# Fitting a nanobody around a tryptophan

Let's begin with a tryptophan. It sits on a helix of our target, immunity protein 8 of a polymorphic toxin system from Capnocytophaga, and offers a broad ring flanked by aspartates and other aromatic residues.

Here is the target: MKELLFEEDKEYVAIVEASKCRTYIGFIEALNEAFFIHTGQEPHINDTMWYIFSSDVGHRKIKMLFMRSGALKKLPIYDEIIADLIQWKRYWESENAKNQLEWEFC

And here is our starting binder, a nanobody of 116 residues: QVQLQESGGGLVQAGGSLRLSCVASGRLDSDYPMVWFRQAPGKERKFVAAIGRVRIIYAESVKGRFTISRDNAKNTVHLQMNSLKPEDTAVYYCHSMNFFRGEFYWGKGTQVTVSS

In silico complex, binder last:
């Protein structure tokens, strides 16, 4: 593969099943499903996020829609997920001016 | 807090070889992705090679000439650079990605100069 190639103008929209986000492992698995990530290894967030921010997904603009998220917002893990998303947004957007990470809880 | 220190850069004739090392100090997960970037004067920083838990990726311009490897016991990543060309001249940076901790580190860089 040549240099990492990204679709710069189109937004990639990932549907994340929030009902699976009751544990951190469940959160990783929900992300893997949403982004069609299959590593053959135990779930690990560093693998997942590396795939999301690489040429495998291939988009600079990424939006995560957390569906059925009402129960999630009442769980302690919700604060951990928000903190992660904020840190990942900070990282991703600092790497290139066209990079964008957004999310919605639905 | 983690610090990354590159070493192994220098001046080499075209066709020669160099081996870069990136040593991480401090607390770092053993399964974090590590990436080599390079930057020539006046140009954007460009991807060279990456090693993660489950995959290794090379830029097309270095594939077959460069090899990335990891020694988890020594917290070190290496970049073996063979068949060097003048266009490989750059400052080489290592970069660690820990998405679990939200921690991203850059090394200071090491100069590689390939003379014709």
């Amino acid at each position: 593969m040549k240099e990492l190639l990204f679709e710069e103008d189109k937004e990639y929209v990932a549907i994340v099943e929030a009902s699976k986000c009751r544990t951190y492992i469940g959160f990783i698995e929900a992300l893997n499903e949403a982004f069609f990530i299959h590593t053959g290894q135990e779930p690990h967030i560093n693998d997942t996020m590396w795939y999301i921010f690489s040429s495998d997904v291939g988009h600079r603009k990424i939006k995560m829609l957390f569906m059925r998220s009402g129960a999630l917002k009442k769980l302690p893990i919700y604060d951990e997920i928000i903190a992660d998303l904020i840190q990942w947004k900070r990282y991703w957007e600092s790497e290139n001016a066209k990079n964008q990470l957004e999310w919605e809880f639905c | 807090q983690v610090q990354l220190q590159e070493s192994g850069g220098g001046l080499v004739q075209a066709g020669g070889s160099l081996r870069l090392s990136c040593v991480a100090s401090g607390r770092l997960d053993s399964d974090y992705p590590m990436v080599w970037f390079r930057q020539a004067p006046g140009k954007e920083r460009k991807f060279v090679a990456a090693i993660g838990r489950v995959r290794i990726i090379y830029a097309e311009s270095v594939k077959g000439r460069f090899t990335i490897s990891r020694d988890n016991a020594k917290n070190t990543v290496h970049l073996q650079m063979n068949s060097l060309k003048p266009e490989d001249t750059a400052v080489y940076y290592c970069h660690s990605m820990n998405f679990f901790r939200g921690e991203f580190y850059w090394g200071k860089g090491t100069q590689v100069t390939v003379s014709s």

Numbering runs sequentially along each chain and follows no antibody scheme. Every structure and every change in binding you will meet is computed, and none is measured.

That tryptophan is the target's Trp50, and all three of the nanobody's binding loops touch it. CDR2 also reaches the target's Asp47 and Asp56 with arginines, while CDR3 lays phenylalanines on the neighboring hydrophobic surface. Each candidate adds mutations to the best binder so far, the incumbent, and is judged against it.

## R53E/M97F/F100Y

The computed verdict on R53E/M97F/F100Y is greatly reduced binding. In the incumbent, Arg53 of CDR2 forms a salt bridge with target Asp47, while in CDR3, Met97 rests on target Trp50 and Phe100 on target Tyr24 and Ile45. Glutamate could repel that aspartate, but this candidate has no reliable structure to check.

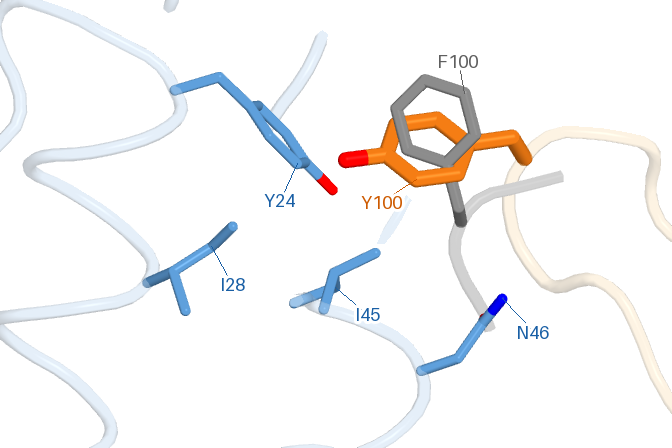
F100Y, with the old side chain gray, the new one orange, and target Tyr24, Ile28, Ile45 and Asn46 blue. Dashes in these pictures mark polar contacts in a single prediction; the discussion ignores those that don't recur across predictions.

## V54Y/F100L

The model suggests that V54Y/F100L leaves affinity lower than before. Val54 in CDR2 nestles against target Thr39, Gln41 and Asp47. Tyrosine needs more room there, and leucine offers less surface than the binder's Phe100. With the new pose uncertain, we cannot say which matters.

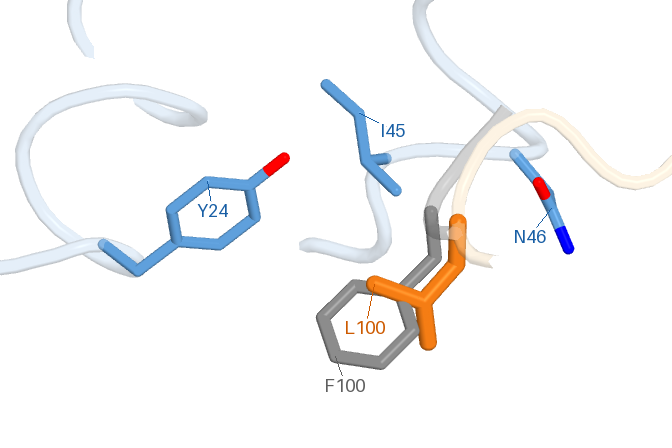
F100L beside target Tyr24, Ile45 and Asn46.

## R53Y/F104Y

With R53Y/F104Y, predicted binding appears sharply diminished. The binder's Phe104, in CDR3, leans on target Tyr91, and tyrosine preserves its ring. Replacing Arg53 removes the charge facing target Asp47, chemically the larger change, though no dependable pose confirms it as the cause.

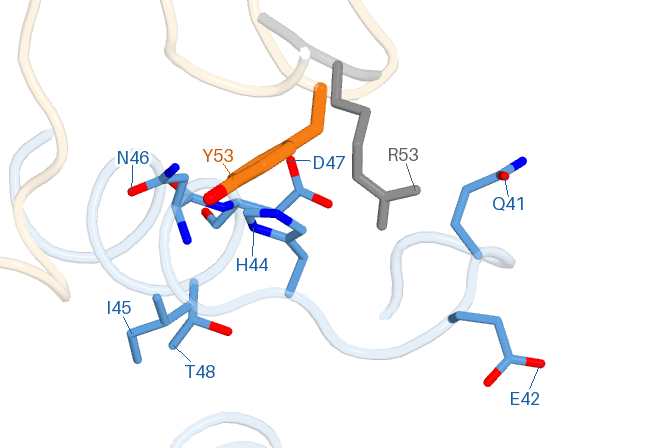
R53Y laid onto the incumbent's pose, near target Glu42, His44 and Asp47.

## R53S/F100Y

Following R53S/F100Y, modelled binding is reduced. The binder's Arg53 also lies along target His44 and hydrogen-bonds to the backbone of target Glu42. Serine is probably too short for that, and Tyr100 brings a hydroxyl to a largely hydrophobic contact. The new arrangement is unresolved.

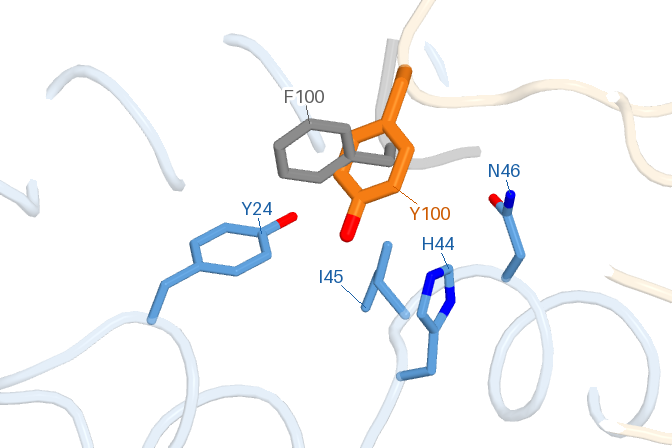
F100Y beside target Tyr24, His44, Ile45 and Asn46.

## R55K/F99Y

Here's the takeaway for R55K/F99Y: predicted binding deteriorates badly. Arg55 in CDR2 hydrogen-bonds to target Ser54 and pairs with target Asp56. Phe99 in CDR3 sits among target Met49, Phe53, Trp88 and Tyr91. Both swaps look conservative, but lysine has fewer hydrogen-bond donors, and a hydroxyl is costly to bury. No trustworthy pose tests either idea.

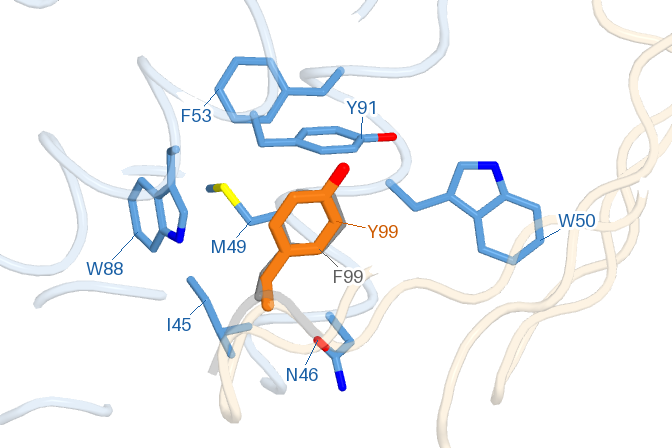
F99Y among target Met49, Trp50, Phe53, Trp88 and Tyr91.

## R53K/M97D

The R53K/M97D candidate is expected to be a much weaker binder than the incumbent. Lysine keeps the charge of Arg53 but lacks its flat guanidinium group, and aspartate puts a charge where methionine covered target Trp50. Either could hurt, and the complex cannot be placed with confidence.

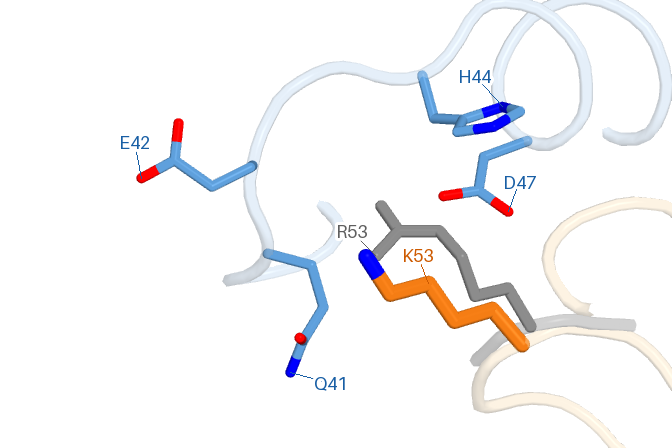
R53K laid onto the incumbent's pose, near target Gln41, Glu42, His44 and Asp47.

## I57K/G102H

The computed verdict on I57K/G102H is greatly improved binding. In CDR2, Lys57 keeps isoleucine's contact with target Trp50, and adds a hydrogen bond to target Ser55 and a salt bridge with target Asp56. In CDR3, Gly102 only grazed target Gln87; histidine rests against it and hydrogen-bonds to target Asp84.

Both mutations plausibly help by reaching acidic partners while preserving existing packing, although we cannot divide the credit. This candidate becomes the incumbent.

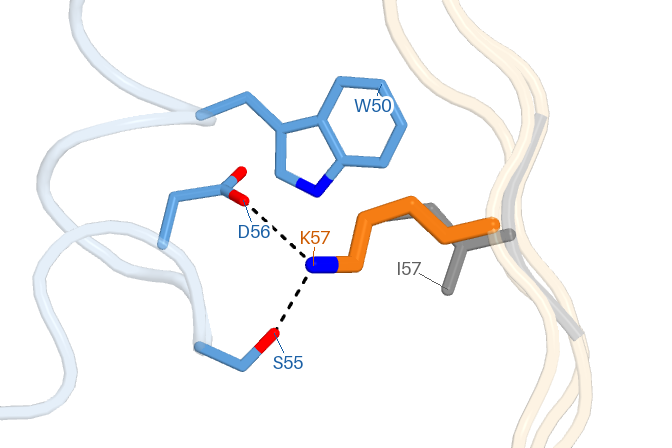
I57K beside target Trp50, Ser55 and Asp56.

## D29Q/R53M/F100V

The model suggests that D29Q/R53M/F100V leaves affinity far lower. Position 29 in CDR1 makes no lasting contact either way. Met53 still touches target His44 but loses arginine's bonds to target Glu42 and Asp47, and Val100 scarcely reaches target Ile45 and Asn46. The binder shifts, perhaps because two loops loosen together.

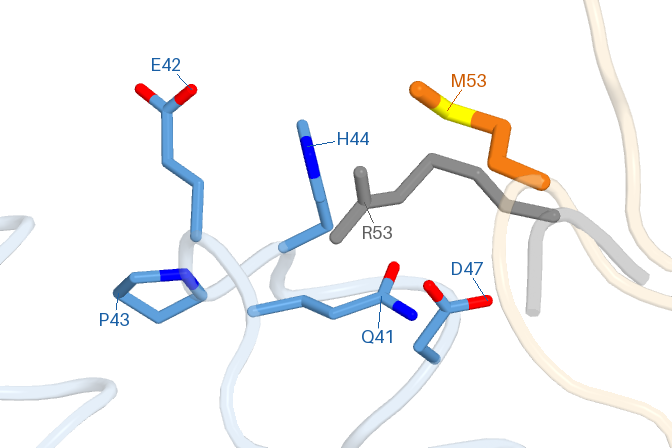
R53M beside target Glu42, His44 and Asp47.

## V54Y/M97G

With V54Y/M97G, predicted binding appears severely diminished. Glycine removes the side chain that touches target Trp50 and Tyr91 in this incumbent, while tyrosine adds bulk near target Thr39 and Asp47. No credible pose emerges, so the contacts leave the loss unexplained.

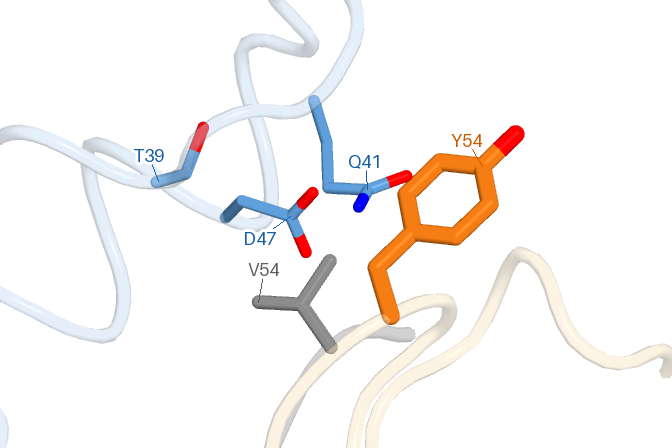
V54Y beside target Thr39, Gln41 and Asp47.

## A50I/R53S

Following A50I/R53S, modelled binding falls steeply. Ser53 hydrogen-bonds to target Asp47, but the salt bridge is gone. In CDR2, Ile50 touches target Trp50 as alanine did, yet the binder's Pro33 and Arg55 lose that ring, which may reflect crowding. New framework contacts evidently do not compensate.

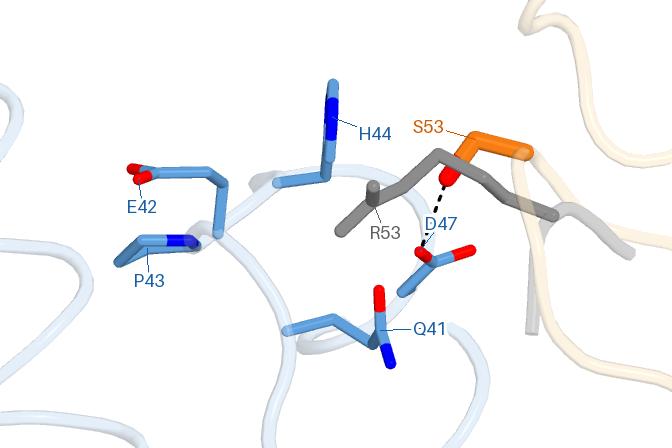
R53S beside target Glu42, His44 and Asp47.

## Y32A/M97Y/F100R

Here's the takeaway for Y32A/M97Y/F100R: predicted binding deteriorates. Position 32 in CDR1 only brushes target Asn46, before and after. Arg100 stays against target Tyr24 and Ile45 and gains salt bridges with target Glu80 and Asp84. However, its backbone hydrogen bond to Asn46 disappears, and binder positions 97 and 99 both lose target Trp50. Those losses may outweigh the new charge pairs.

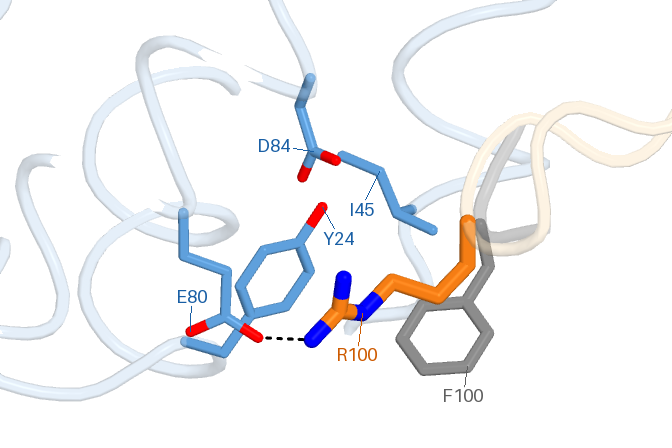
F100R among target Tyr24, Ile45, Glu80 and Asp84.

## R53K/F104V

The R53K/F104V candidate is expected to bind far more weakly than the incumbent. Lysine may again be a poor substitute for arginine near target His44 and Asp47, and valine removes the ring that met target Tyr91. Without a settled pose, both remain suspects.

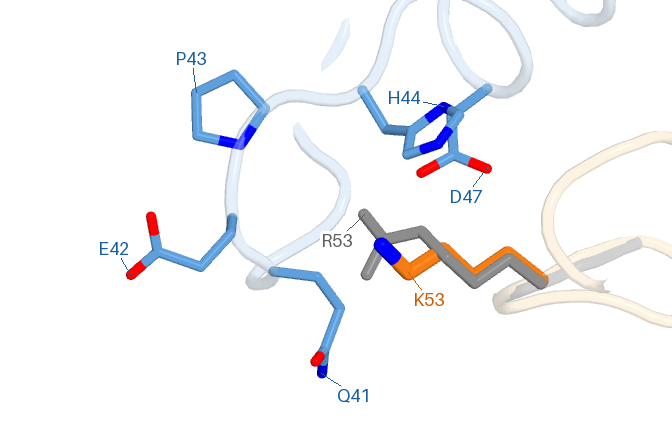
R53K laid onto the incumbent's pose, near target Glu42, Pro43, His44 and Asp47.

## I51F/F99M/H102V

The computed verdict on I51F/F99M/H102V is much reduced binding. Ile51 in CDR2 hardly meets target Trp50, so enlarging it might disturb the binder itself. Met99 takes a ring out of the target's aromatic pocket, and Val102 cannot reproduce histidine's hydrogen bond to target Asp84. We are reasoning from the old contacts, as the new ones are uncertain.

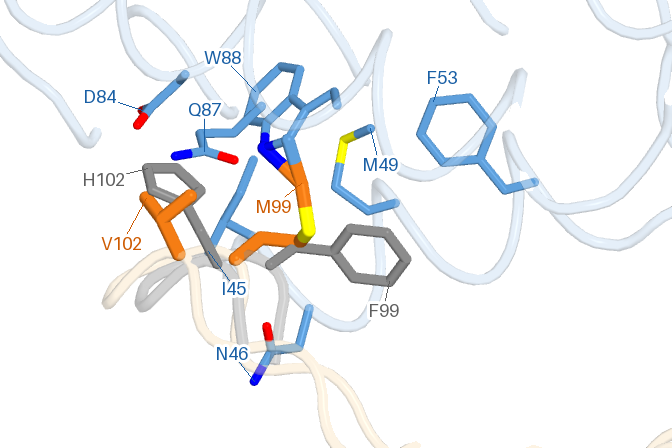
F99M/H102V with target Met49, Phe53, Asp84, Gln87 and Trp88.

## V54Y/F100L/F104Y

The model suggests that V54Y/F100L/F104Y leaves affinity higher than before. Tyr54 keeps target Thr39 and Asp47 and trades target Gln41 for Trp50. Leu100 preserves the packing against target Tyr24 and Ile45 and the backbone bond to target Asn46, while Tyr104 stays on target Tyr91. Elsewhere, the binder's His102 gains target Trp88, and its Arg55 leaves target Tyr51.

Remember that V54Y/F100L lowered predicted binding in the starting design. The difference could lie in F104Y, in the I57K/G102H background, or in both. All three mutations are carried forward in the new incumbent.

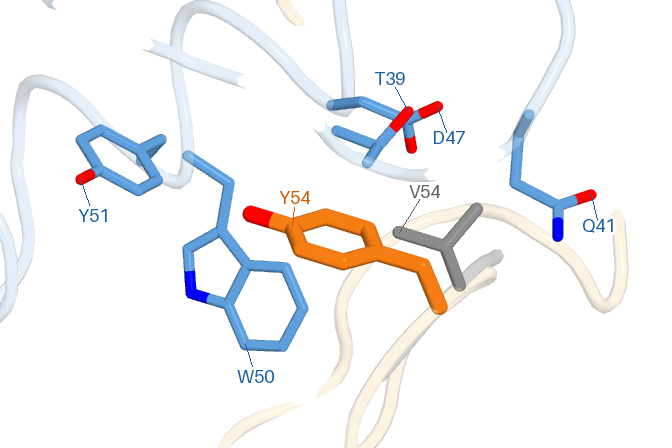
V54Y among target Thr39, Gln41, Asp47, Trp50 and Tyr51.

## P33A/Y104I

With P33A/Y104I, predicted binding appears greatly diminished. Pro33 in CDR1 rests on target Trp50, and Tyr104 on target Tyr91. Alanine is smaller and more flexible than proline, and isoleucine has no flat face, so both contacts may suffer. The pose is too uncertain to tell.

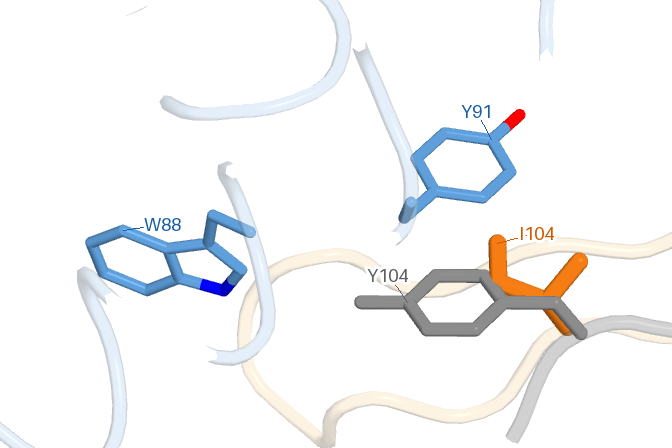
Y104I laid onto the incumbent's pose, near target Trp88 and Tyr91.

## I51Y/L100P/Y104F

Following I51Y/L100P/Y104F, modelled binding drops sharply. The binder's Leu100 uses its backbone to bond with target Asn46, and proline, which lacks an amide hydrogen and constrains the loop, could disrupt that. Tyr51 adds bulk at a marginal binder position, while Phe104 restores the original ring. No reliable structure separates these effects.

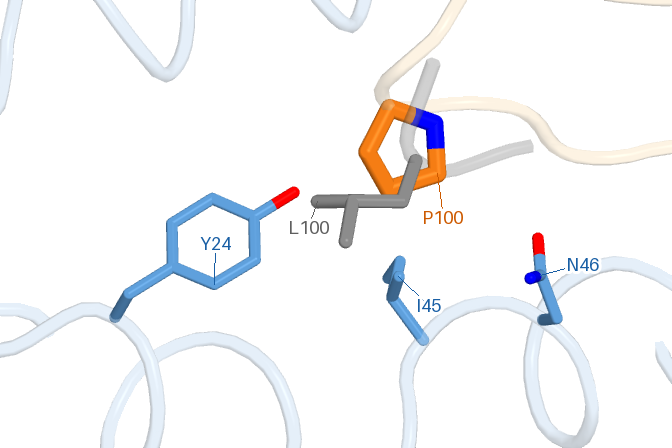
L100P beside target Tyr24, Ile45 and Asn46.

## R55K/F99Y on the current incumbent

Here's the takeaway for R55K/F99Y in this background: predicted binding deteriorates severely. This time we have a pose, and it has shifted. Lys55 keeps target Trp50 but loses the bonds to target Ser54 and Asp56. Tyr99 stays in its pocket but gives up target Trp50 and its backbone bond to target Trp88. Matching charge or ring shape seems insufficient here.

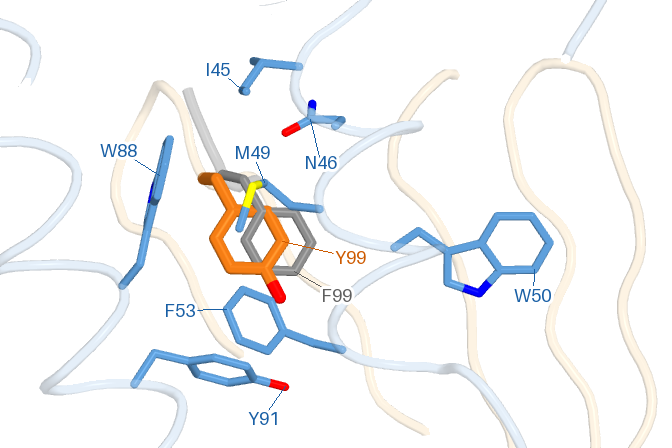
F99Y among target Asn46, Met49, Trp50, Phe53, Trp88 and Tyr91.

## R55F/H95L

The R55F/H95L candidate is expected to be a far weaker binder than the incumbent. Phe55 lies against target Asp47 and Trp50 but offers no hydrogen bond to replace arginine's. In CDR3, His95 hydrogen-bonded to target Tyr91, whereas leucine finds no stable partner. The binder's Arg53 also loses target Asp47, so the cost may be polar contacts surrendered with too little in return.

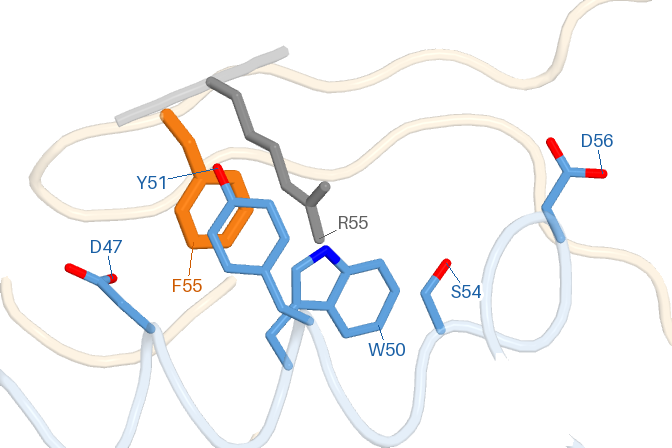
R55F among target Asp47, Trp50, Tyr51, Ser54 and Asp56.

## R55W/M97G

The computed verdict on R55W/M97G is improved binding. Trp55 gives up arginine's bonds to target Ser54 and Asp56, but lies against target Asp47, Trp50 and Tyr51. Unlike phenylalanine, it has a ring NH, and it hydrogen-bonds to Asp47. Gly97 loses methionine's contact with target Tyr91 and gains a backbone hydrogen bond to target Trp50.

The neighbors adjust too: the binder's Val35 meets target Trp50, framework Phe47 meets target Ser54 and Ser55, and binder Arg53 loses its salt bridge. M97G fared badly earlier alongside V54Y, so its effect probably depends on its surroundings. The pair is carried forward, with the credit shared.

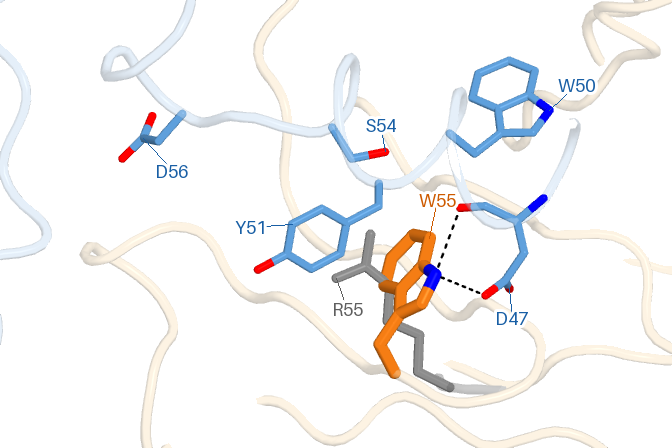
R55W among target Asp47, Trp50, Tyr51, Ser54 and Asp56.

## V54Y/R55W/I57K/M97G/F100L/G102H/F104Y

That last incumbent is our best design overall, and it is predicted to bind far better than the starting nanobody.

Here is its sequence: QVQLQESGGGLVQAGGSLRLSCVASGRLDSDYPMVWFRQAPGKERKFVAAIGRYWIKYAESVKGRFTISRDNAKNTVHLQMNSLKPEDTAVYYCHSGNFLRHEYYWGKGTQVTVSS

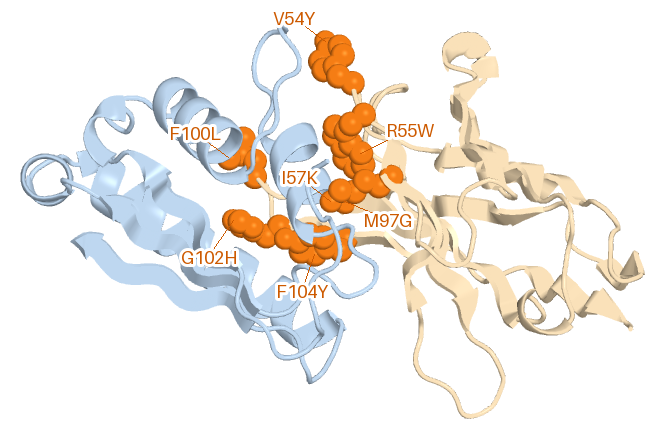
The whole final complex, with the target pale blue, the binder pale orange, and side chains that differ from the start as orange spheres.

## What this target wants

So we return to the target's Trp50. The predictions favor a binder that surrounds it, here with Pro33, Val35, Trp55, His95 and Phe99, and with the backbone of Gly97. They favor phenylalanine at binder position 99 for the aromatic pocket, a hydrophobic residue such as leucine at 100 for target Tyr24 and Ile45, and an aromatic ring at 104 for target Tyr91.

Around that core, they favor side chains that both pack and hydrogen-bond: tryptophan at binder position 55, lysine at 57, and histidine at 95 and 102. They also favor keeping the binder's Arg53. Every candidate that replaces it loses, though always with other mutations present. Since the final design lacks its salt bridge, its reach and hydrogen bonding may matter as much as its charge.

The predictions lean against replacing the binder's Pro33 or Phe99, putting valine or proline at 100, removing the ring at 104, or trading hydrogen bonds for hydrophobic bulk alone, although each warning rests on combined mutations. Tyr54, Gly97 and Leu100 occur in both losing and winning candidates, so judge each together with the rest of the binder.